Biochemist: The target is the CS domain of human protein SGT1 homolog: QSKIKYDWYQTESQVVITLMIKNVQKNDVNVEFSEKELSALVKLPSGEDYNLKLELLHPIIPEQSTFKVLSTKIEIKLKKPEAVRWEKLE

The starting design is an antibody Fv: VH: QVQLVQSGAEVKKPGSSVKVSCKASGYSFSVYPISWVRQAPGQGLEWMGRILPVYDSTNYAQKFQGRVTITADKSTSTAYMELSSLRSEDTAVYYCARGLITDKGYSGLDYWGQGTTVTVSS VL: QSVLTQPPSASGTPGQRVTISCSGSSSDSGFLSINWYQQLPGTAPKLLIYDNNQRPRGVPDRFSGSKSGTSASLAISGLQSEDEADYYCAASDSINYAIVFGGGIKLTVL

The two are predicted to dock like this:
């Protein structure tokens, strides 16, 4: 499954994922959160669909998790229920 | 809407046990803690303990350590509090309440059940 | 062992400002967050203030909280007759994973 490059880092309260996708509008992006899964569907400017589905290493709080579409990236914030350090994302 | 609905009133004899249920709806049950708080007639609020269901992790107030057991069933979104070796002093209203998680840690109980009256009499 | 002390009662008249205090013994007070609850007769408590001074949605801004050292205060401005209730402060102890309630204070609106 083909993936667009992304980076991530964490704080005590959240995990931040940055998708390196330029020139998408918010209407082109669907992000769904569940306790152990992140799902992102993006309509690329090329007309192709990008799918990212991550089975998360630790649980998140879906209702407090958010995303933001910027001109050069999509920023996703996953809220931690406890300050547990993630050794890896999945 | 977040809602916590508790089981009905109980009348118990000294020496027995009681198990109160708390059915949660309207939020991601397993990733928020549930606390139990009781209030004897004419008295203040007393925290008994809490569970974070996703990790099955519990903390109990020292006063209740050894007598209280708090559990959760993630498949039914239901928390339980069992108090054993009941005495007349355990007559109280028992509340479940959802814990608020902030960057400062465990803080506040933002949604409360309606309360369950437990009466211990001989 | 943390203990929160509140006076047993307070009173005020409609339209006035009332301040309700809560005092704790000092240990790891820098880690404690103070919450305030209102309990109307015959009902479950309601969260008014969390993290010392934050209001949940739906709580009017005439309720305000503050904390200084081991002391905390709840201020109620524009006092109304429906504010007659019991008020509890509480502290989270993140080291012992405990919550401690104050003894409660009965506010009478005259």
């Amino acid at each position: 499954q083909s993936k667009i490059k992304y980076d991530w880092y964490q704080t005590e309260s959240q995990v931040v994922i940055t998708l390196m996708i330029k020139n998408v509008q918010k209407n082109d992006v669907n992000v769904e959160f569940s306790e152990k899964e992140l799902s992102a569907l993006v309509k690329l400017p090329s007309g192709e669909d990008y799918n990212l589905k991550l089975e998360l290493l630790h649980p998140i709080i879906p209702e407090q998790s958010t995303f933001k579409v910027l001109s050069t990236k999509i920023e996703i914030k996953l809220k931690k229920p406890e300050a547990v350090r993630w050794e890896k994302l999945e | 809407q977040v809602q916590l609905v508790q089981s009905g009133a109980e009348v118990k004899k000294p020496g027995s046990s009681v198990k109160v249920s708390c059915k949660a709806s309207g939020y991601s049950f397993s990733v928020y803690p549930i606390s139990w708080v009781r209030q004897a007639p004419g008295q203040g609020l007393e925290w008994m303990g809490r569970i974070l269901p996703v990790y099955d992790s519990t903390n109990y107030a020292q006063k209740f350590q050894g007598r209280v057991t708090i559990t959760a069933d993630k498949s039914t979104s239901t928390a339980y509090m069992e108090l054993s070796s009941l005495r007349s002093e355990d007559t109280a209203v028992y509340y479940c309440a959802r814990g608020l998680i902030t960057d400062k840690g465990y803080s506040g109980l933002d949604y409360w059940g309606q309360g369950t009256t437990v009466t211990v009499s001989s | 062992q943390s203990v929160l002390t509140q006076p047993p009662s307070a009173s005020g008249t409609p339209g006035q400002r009332v301040t309700i205090s809560c005092s704790g013994s000092s240990s790891d007070s820098g880690f404690l967050s103070i919450n305030w609850y209102q309990q109307l007769p015959g009902t479950a408590p309601k969260l008014l203030i969390y993290d010392n001074n934050q209001r949940p949605r739906g709580v009017p801004d005439r309720f305000s909280g503050s904390k200084s050292g081991t002391s905390a205060s709840l201020a109620i401005s524009g006092l109304q007759s429906e504010d007659e209730a019991d008020y509890y402060c509480a502290a989270s102890d993140s080291i012992n994973y405990a919550i401690v309630f104050g003894g409660g204070i009965k506010l009478t609106v005259l």

How does it sit on the target?

Structural biologist: It has no reliably predicted position. All structures and effects here are computed, and none is confirmed by experiment. Numbering is sequential along each chain. Binder residues carry VH or VL, and all others belong to the target. Each step edits the parent, meaning the best design so far.

Biochemist: What does VH Val31Phe do in CDR-H1?

Structural biologist: It is predicted to weaken binding. A small branched side chain becomes an aromatic ring, but neither version docks reliably, so contacts cannot explain the loss.

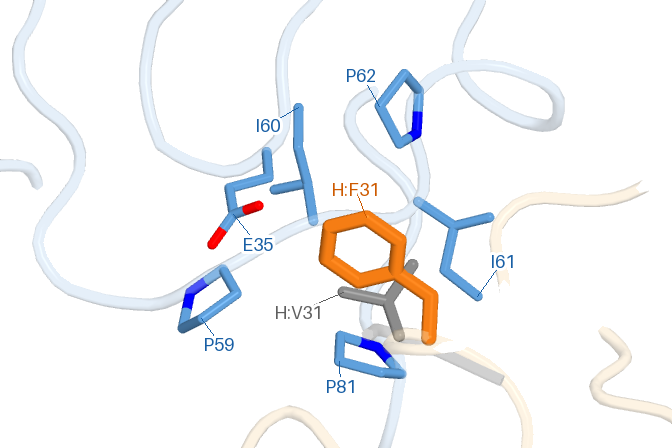
VH Val31Phe, old side chain gray and new orange, with target residues including Glu35, Pro59 and Ile61 in blue. Each close-up shows one of several predicted models, with close polar atoms joined by dashes; only those that persist from model to model count as bonds in the text.

Biochemist: And VH Ser28Trp + VH Val31Trp, in the same loop?

Structural biologist: Predicted binding weakens again. The two indoles add considerable bulk, and the placement remains uncertain.

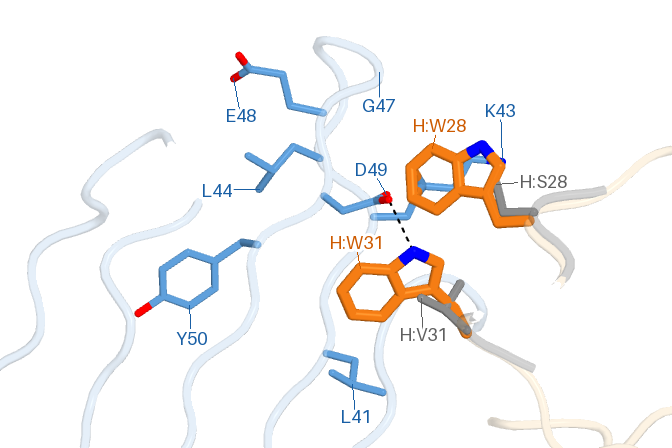
VH Ser28Trp + VH Val31Trp near target Leu41, Lys43 and Tyr50, with the parent overlaid on the new pose.

Biochemist: What about VH Tyr27Lys + VH Tyr55Met?

Structural biologist: Predicted binding is about unchanged. CDR-H1 trades a ring for a positive charge, and CDR-H2 trades one for a flexible thioether. The pose is still unresolved, and the starting design remains the parent.

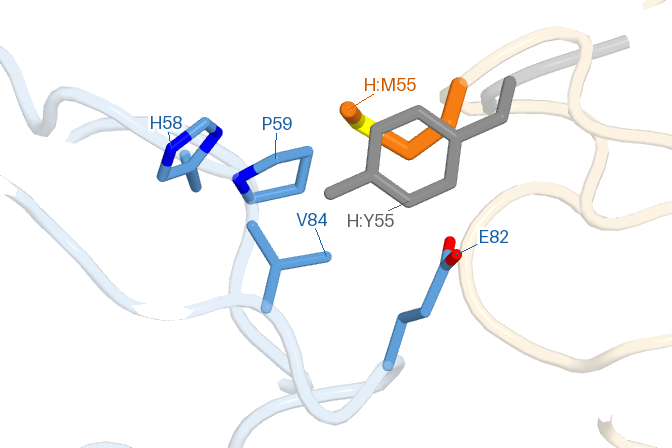
VH Tyr55Met with target His58, Pro59, Glu82 and Val84.

Biochemist: Suppose the pair is VH Tyr27Lys + VH Ile101Val.

Structural biologist: That is predicted to strengthen binding slightly, and both edits carry forward. A defined pose appears, in which VH Val101 of CDR-H3 rests against target Ile61, while VH Lys27 only grazes Glu63. Valine, one carbon smaller than isoleucine, may fit that hydrophobic spot better, but neither edit is tested alone.

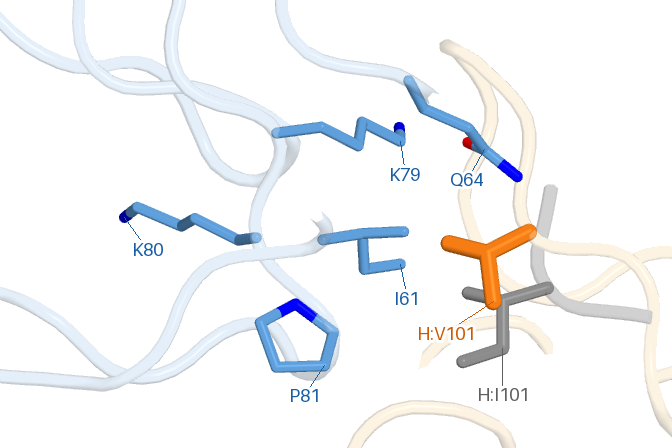
VH Ile101Val with target Ile61, Gln64, Lys79 and Pro81.

Biochemist: What follows from VH Ser57Arg in CDR-H2?

Structural biologist: It is predicted to strengthen binding and becomes the parent. Serine scarcely reaches Glu82, on a target loop, whereas the long, positive arginine forms a salt bridge with it. That seems to outweigh losing the packing of VH Leu52 against Pro81, along with the hydrogen bonds from VH Asp103 to Ser13 and from VL Tyr97 to the Pro81 backbone.

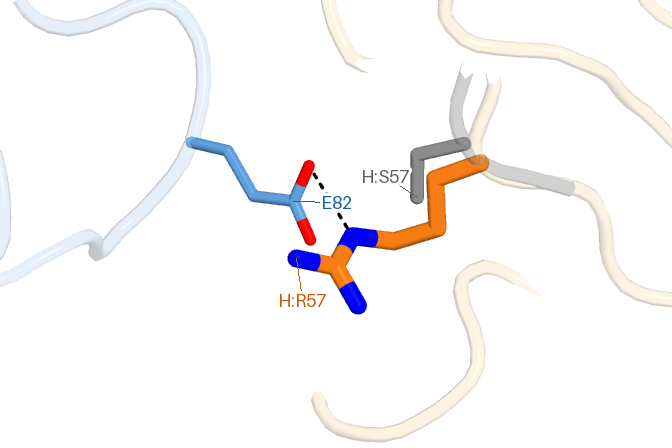
VH Ser57Arg with target Glu82.

Biochemist: How does VH Ser30His + VH Thr102Trp fare?

Structural biologist: This step is predicted to weaken binding greatly. In the parent, VH Ser30 hydrogen-bonds to Glu35, and VH Thr102 has a backbone hydrogen bond with Lys79. After the edits there is no dependable pose. The rings may crowd these close polar contacts, though either edit could be responsible.

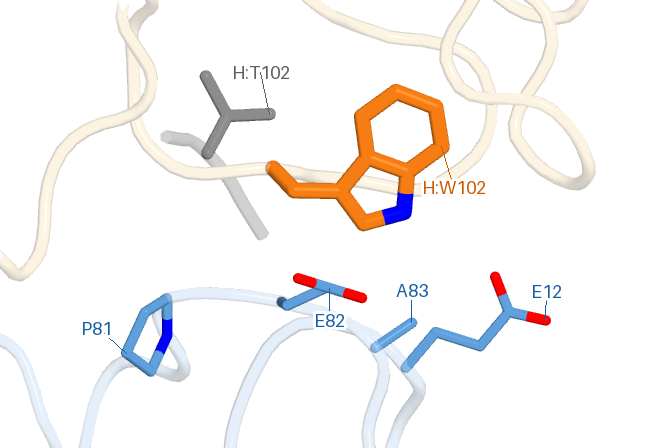
VH Thr102Trp near target Glu12, Pro81, Glu82 and Ala83, with the parent overlaid on the new pose.

Biochemist: And VH Leu52Lys + VH Tyr55Gln, both in CDR-H2?

Structural biologist: Predicted binding is far weaker here too. The parent lays VH Leu52 against Glu82, and VH Tyr55 across Pro59, Glu82 and Val84. With two flexible polar side chains instead, the Fv loses its defined placement, perhaps because it gives up too much nonpolar surface at once.

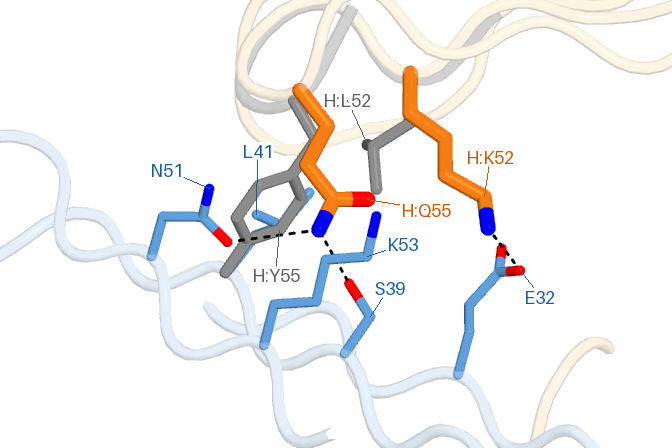
VH Leu52Lys + VH Tyr55Gln near target Glu32, Leu41 and Lys53, with the parent overlaid on the new pose.

Biochemist: What does VL Tyr97Lys do in CDR-L3?

Structural biologist: It leaves predicted binding much the same, so the parent stays. Both side chains merely brush Glu82, and the lysine forms no salt bridge. Elsewhere, contacts are gained at Pro81 and Ser13 and lost at Val84. Simply putting a positive charge near an acid appears insufficient.

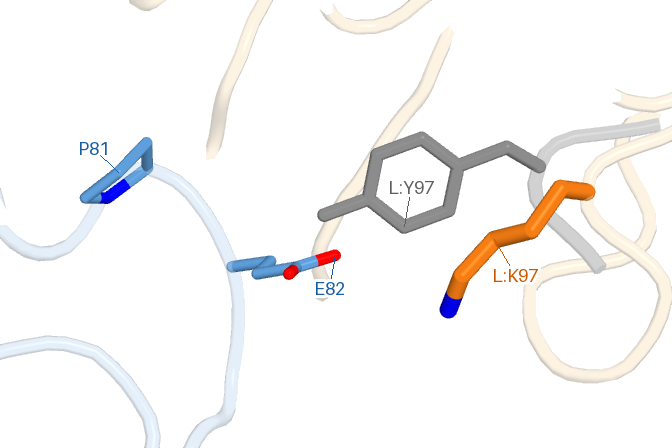
VL Tyr97Lys with target Pro81 and Glu82.

Biochemist: What about VH Val101Met + VL Tyr97Trp?

Structural biologist: Together they are predicted to weaken binding. Methionine keeps the Ile61 contact and adds Pro81, while tryptophan lies against Pro81 and Glu82. However, VH Val31 loses Pro81 and VH Tyr55 loses Val84, so the larger residues may gain their contacts at the expense of existing packing.

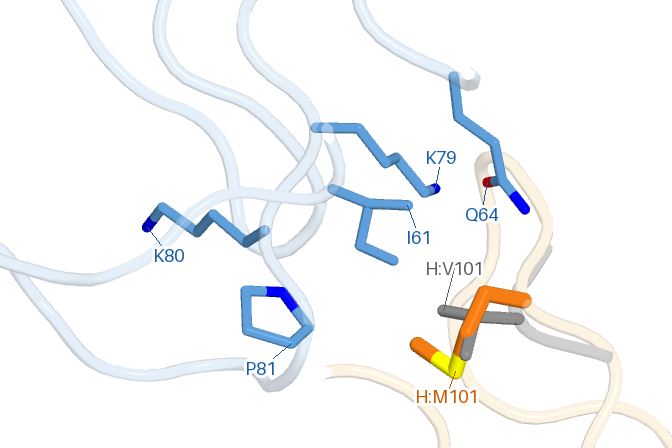
VH Val101Met with target Ile61, Gln64, Lys79 and Pro81.

Biochemist: How does VH Ser30Lys turn out?

Structural biologist: Binding is predicted to weaken, although the hydrogen bond to Glu35 becomes a salt bridge with added packing. CDR-H3 gains contacts too, but VH Val31 leaves Pro81, VH Tyr55 leaves Val84 and VH Val101 leaves Ile61. Accommodating the long lysine plausibly costs more in hydrophobic contact than the charge pair returns.

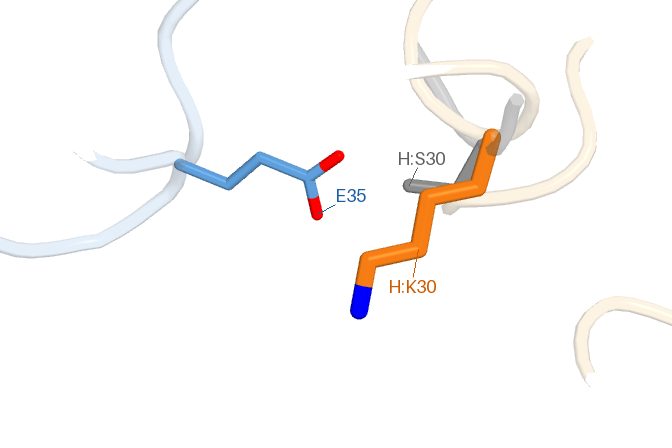
VH Ser30Lys with target Glu35.

Biochemist: And VH Val101Lys by itself?

Structural biologist: That edit is predicted to weaken binding. The valine's contact with Ile61 gives way to an uncertain pose. A positive charge probably suits neither that hydrophobic partner nor the nearby Lys79.

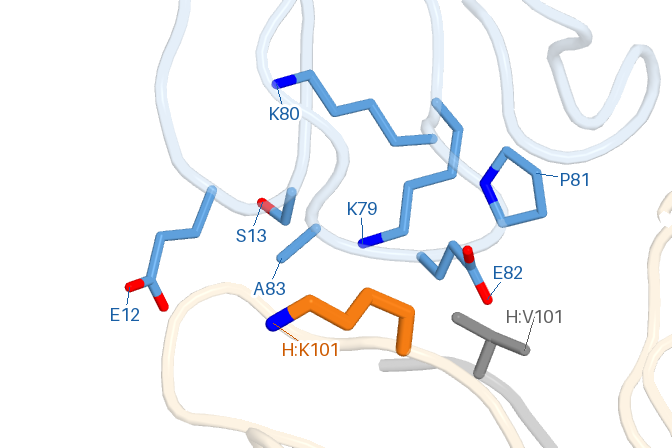
VH Val101Lys with target Glu12, Ser13, Lys79 and Glu82.

Biochemist: What happens with VH Tyr55Asn + VH Val101Met?

Structural biologist: Predicted binding holds about level, and the parent is retained. Asparagine replaces the tyrosine's broad packing with a hydrogen bond to Glu82. Methionine leaves Ile61 for Ser13 and Glu82, and makes a backbone hydrogen bond with Lys79 as VH Thr102 loses its own. This looks like a different arrangement of similar merit.

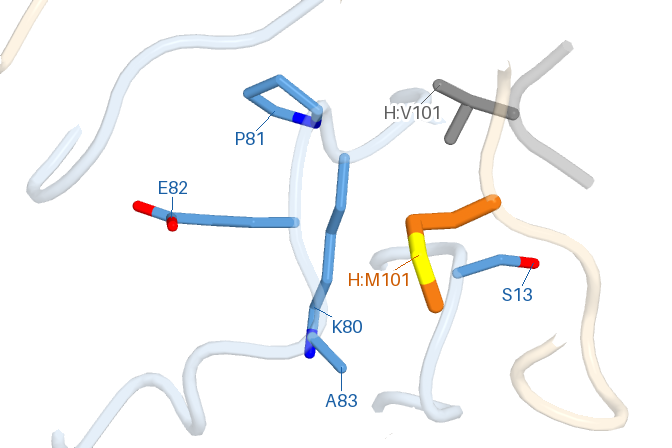
VH Val101Met near target Ser13, Pro81 and Glu82, with the parent overlaid on the new pose.

Biochemist: What is the effect of VH Tyr32Arg + VH Leu52Tyr?

Structural biologist: It is predicted to weaken binding sharply, leaving no trustworthy pose. The parent's VH Tyr32 packs against Ile61 and Glu63 and hydrogen-bonds to the latter, which lies in a short helix. Arginine may not reproduce that double role, or tyrosine may be too bulky where VH Leu52 meets Glu82.

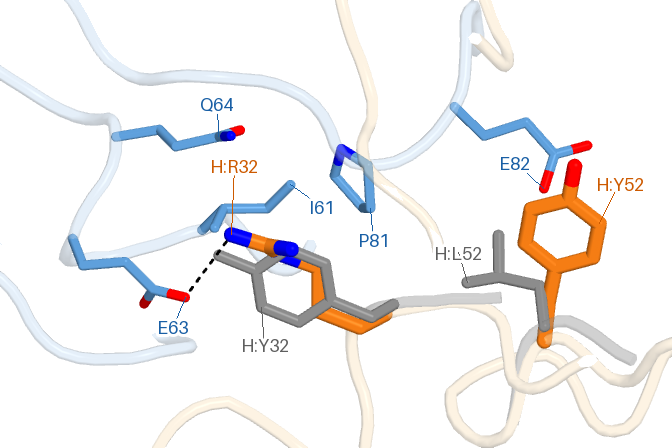
VH Tyr32Arg + VH Leu52Tyr with target Ile61, Glu63, Pro81 and Glu82.

Biochemist: And VH Val54Trp + VH Arg57His?

Structural biologist: This CDR-H2 pair is predicted to strengthen binding and gives the new parent. Valine touches only Pro59, while tryptophan spans Glu35, Lys36 and Pro59. Histidine exchanges the Glu82 salt bridge for a hydrogen bond and packing. VH Val31 also picks up Pro59, and VH Leu52 regains Pro81. A broad indole plausibly suits the proline ring and the aliphatic stems of the charged residues, though the gain belongs to the pair.

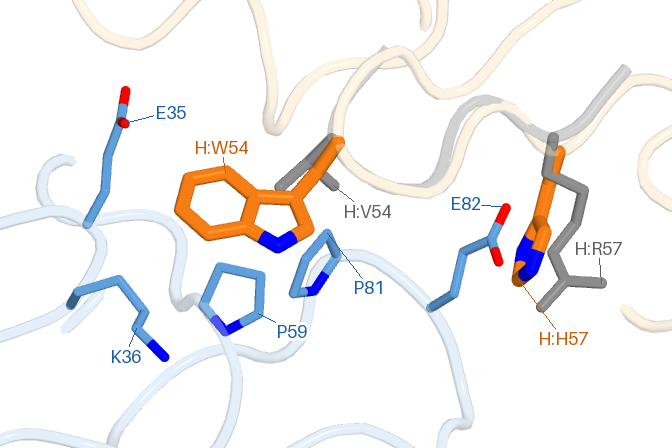
VH Val54Trp + VH Arg57His with target Glu35, Lys36, Pro59 and Glu82.

Biochemist: What about VH His57Ser + VL Phe31Arg?

Structural biologist: There is little change in predicted binding, so neither is adopted. Serine still hydrogen-bonds to Glu82, without the histidine's packing, which suggests a neutral polar partner can serve in this setting. VL position 31, in CDR-L1, has no persistent target contact with either side chain.

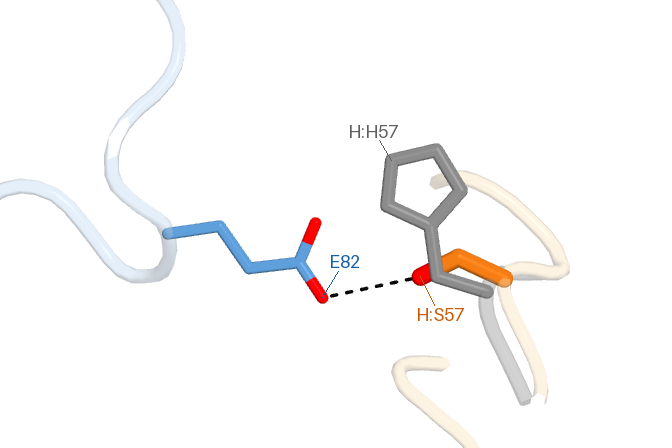
VH His57Ser with target Glu82.

Biochemist: How does VH Trp54Val + VH Val101Ser compare with the parent?

Structural biologist: It is predicted to weaken binding. VH Val54 retains Pro59 but gives up Glu35 and Lys36. VH Ser101 keeps a backbone hydrogen bond with Gln64, but trades packing against Ile61 and Lys79 for a hydrogen bond to Lys79. The salt bridge from VH Arg50 to Glu82 also disappears. Reduced packing at either edited site could contribute.

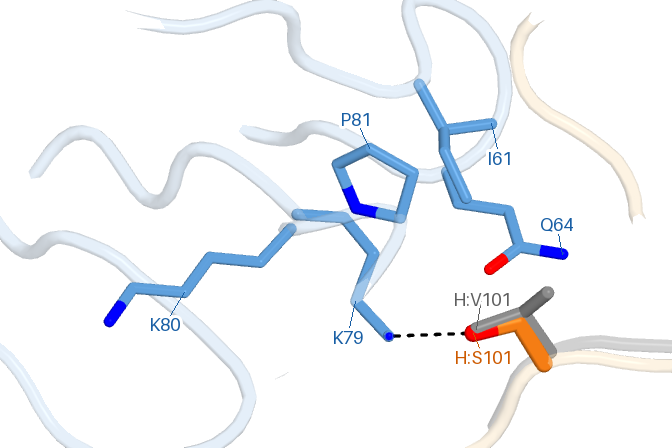
VH Val101Ser with target Ile61, Gln64 and Lys79.

Biochemist: And VH Tyr106Phe + VL Phe31Arg?

Structural biologist: These edits are predicted to strengthen binding, and both are kept. CDR-H3 loses a hydroxyl and CDR-L1 gains a charge, yet neither position consistently touches the target before or after. The contacts do not explain this gain.

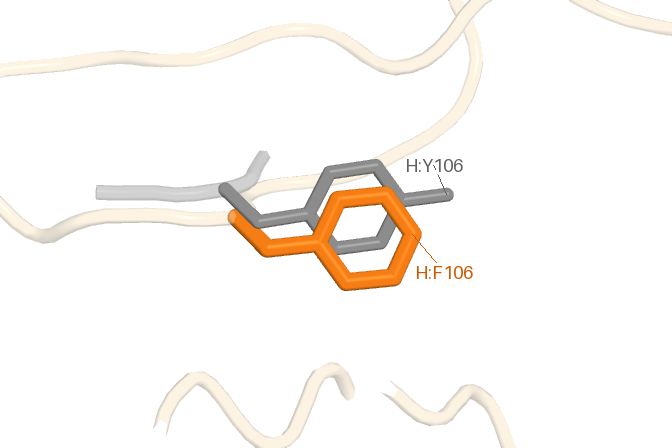
VH Tyr106Phe, with no target residue close enough to be drawn.

Biochemist: Which design is best overall?

Structural biologist: The one just formed, which differs from the start by VH Tyr27Lys + VH Val54Trp + VH Ser57His + VH Ile101Val + VH Tyr106Phe + VL Phe31Arg. Its predicted binding is far stronger than the starting design's, with moderate confidence in the interface.

Its sequence is: VH: QVQLVQSGAEVKKPGSSVKVSCKASGKSFSVYPISWVRQAPGQGLEWMGRILPWYDHTNYAQKFQGRVTITADKSTSTAYMELSSLRSEDTAVYYCARGLVTDKGFSGLDYWGQGTTVTVSS VL: QSVLTQPPSASGTPGQRVTISCSGSSSDSGRLSINWYQQLPGTAPKLLIYDNNQRPRGVPDRFSGSKSGTSASLAISGLQSEDEADYYCAASDSINYAIVFGGGIKLTVL

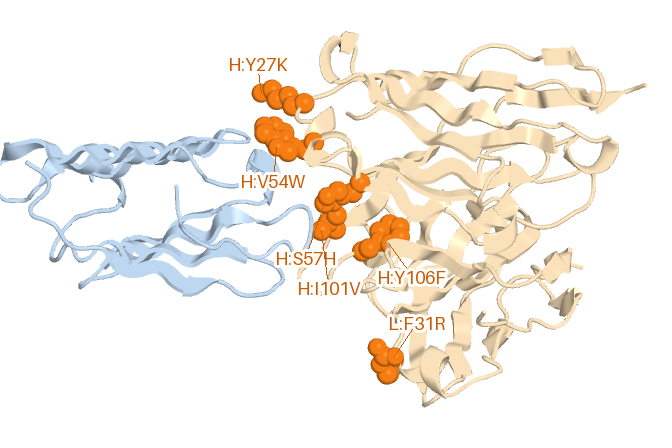
The final complex, target pale blue and binder pale orange, with side chains that differ from the start as orange spheres.

Biochemist: So what does this target want from a binder?

Structural biologist: The predictions favor nonpolar cover over Pro59, Ile61, Pro81 and Val84, supplied by VH. That means compact aliphatic residues at VH Val31, VH Leu52 and VH Val101, and aromatic rings at VH Tyr32, VH Trp54 and VH Tyr55, although one rearranged pose tolerates VH Asn55 with VH Met101.

Around that patch, they favor polar partners for the target's charges. Glu82 takes a salt bridge from VH Arg50 and a hydrogen bond from VH His57, with VL Tyr97 packed alongside. Glu63 hydrogen-bonds to VH Ser28 and VH Tyr32, while Lys79 has a backbone hydrogen bond with VH Thr102 and a salt bridge with VH Asp103.

They disfavor large rings at VH position 31 and lysine at VH positions 30 and 101. The steepest losses come from paired edits, at VH positions 30 and 102, or at VH position 52 with either VH Tyr32 or VH Tyr55, so those residues are safest left in place. An added salt bridge seems worthwhile only when most of the hydrophobic packing survives.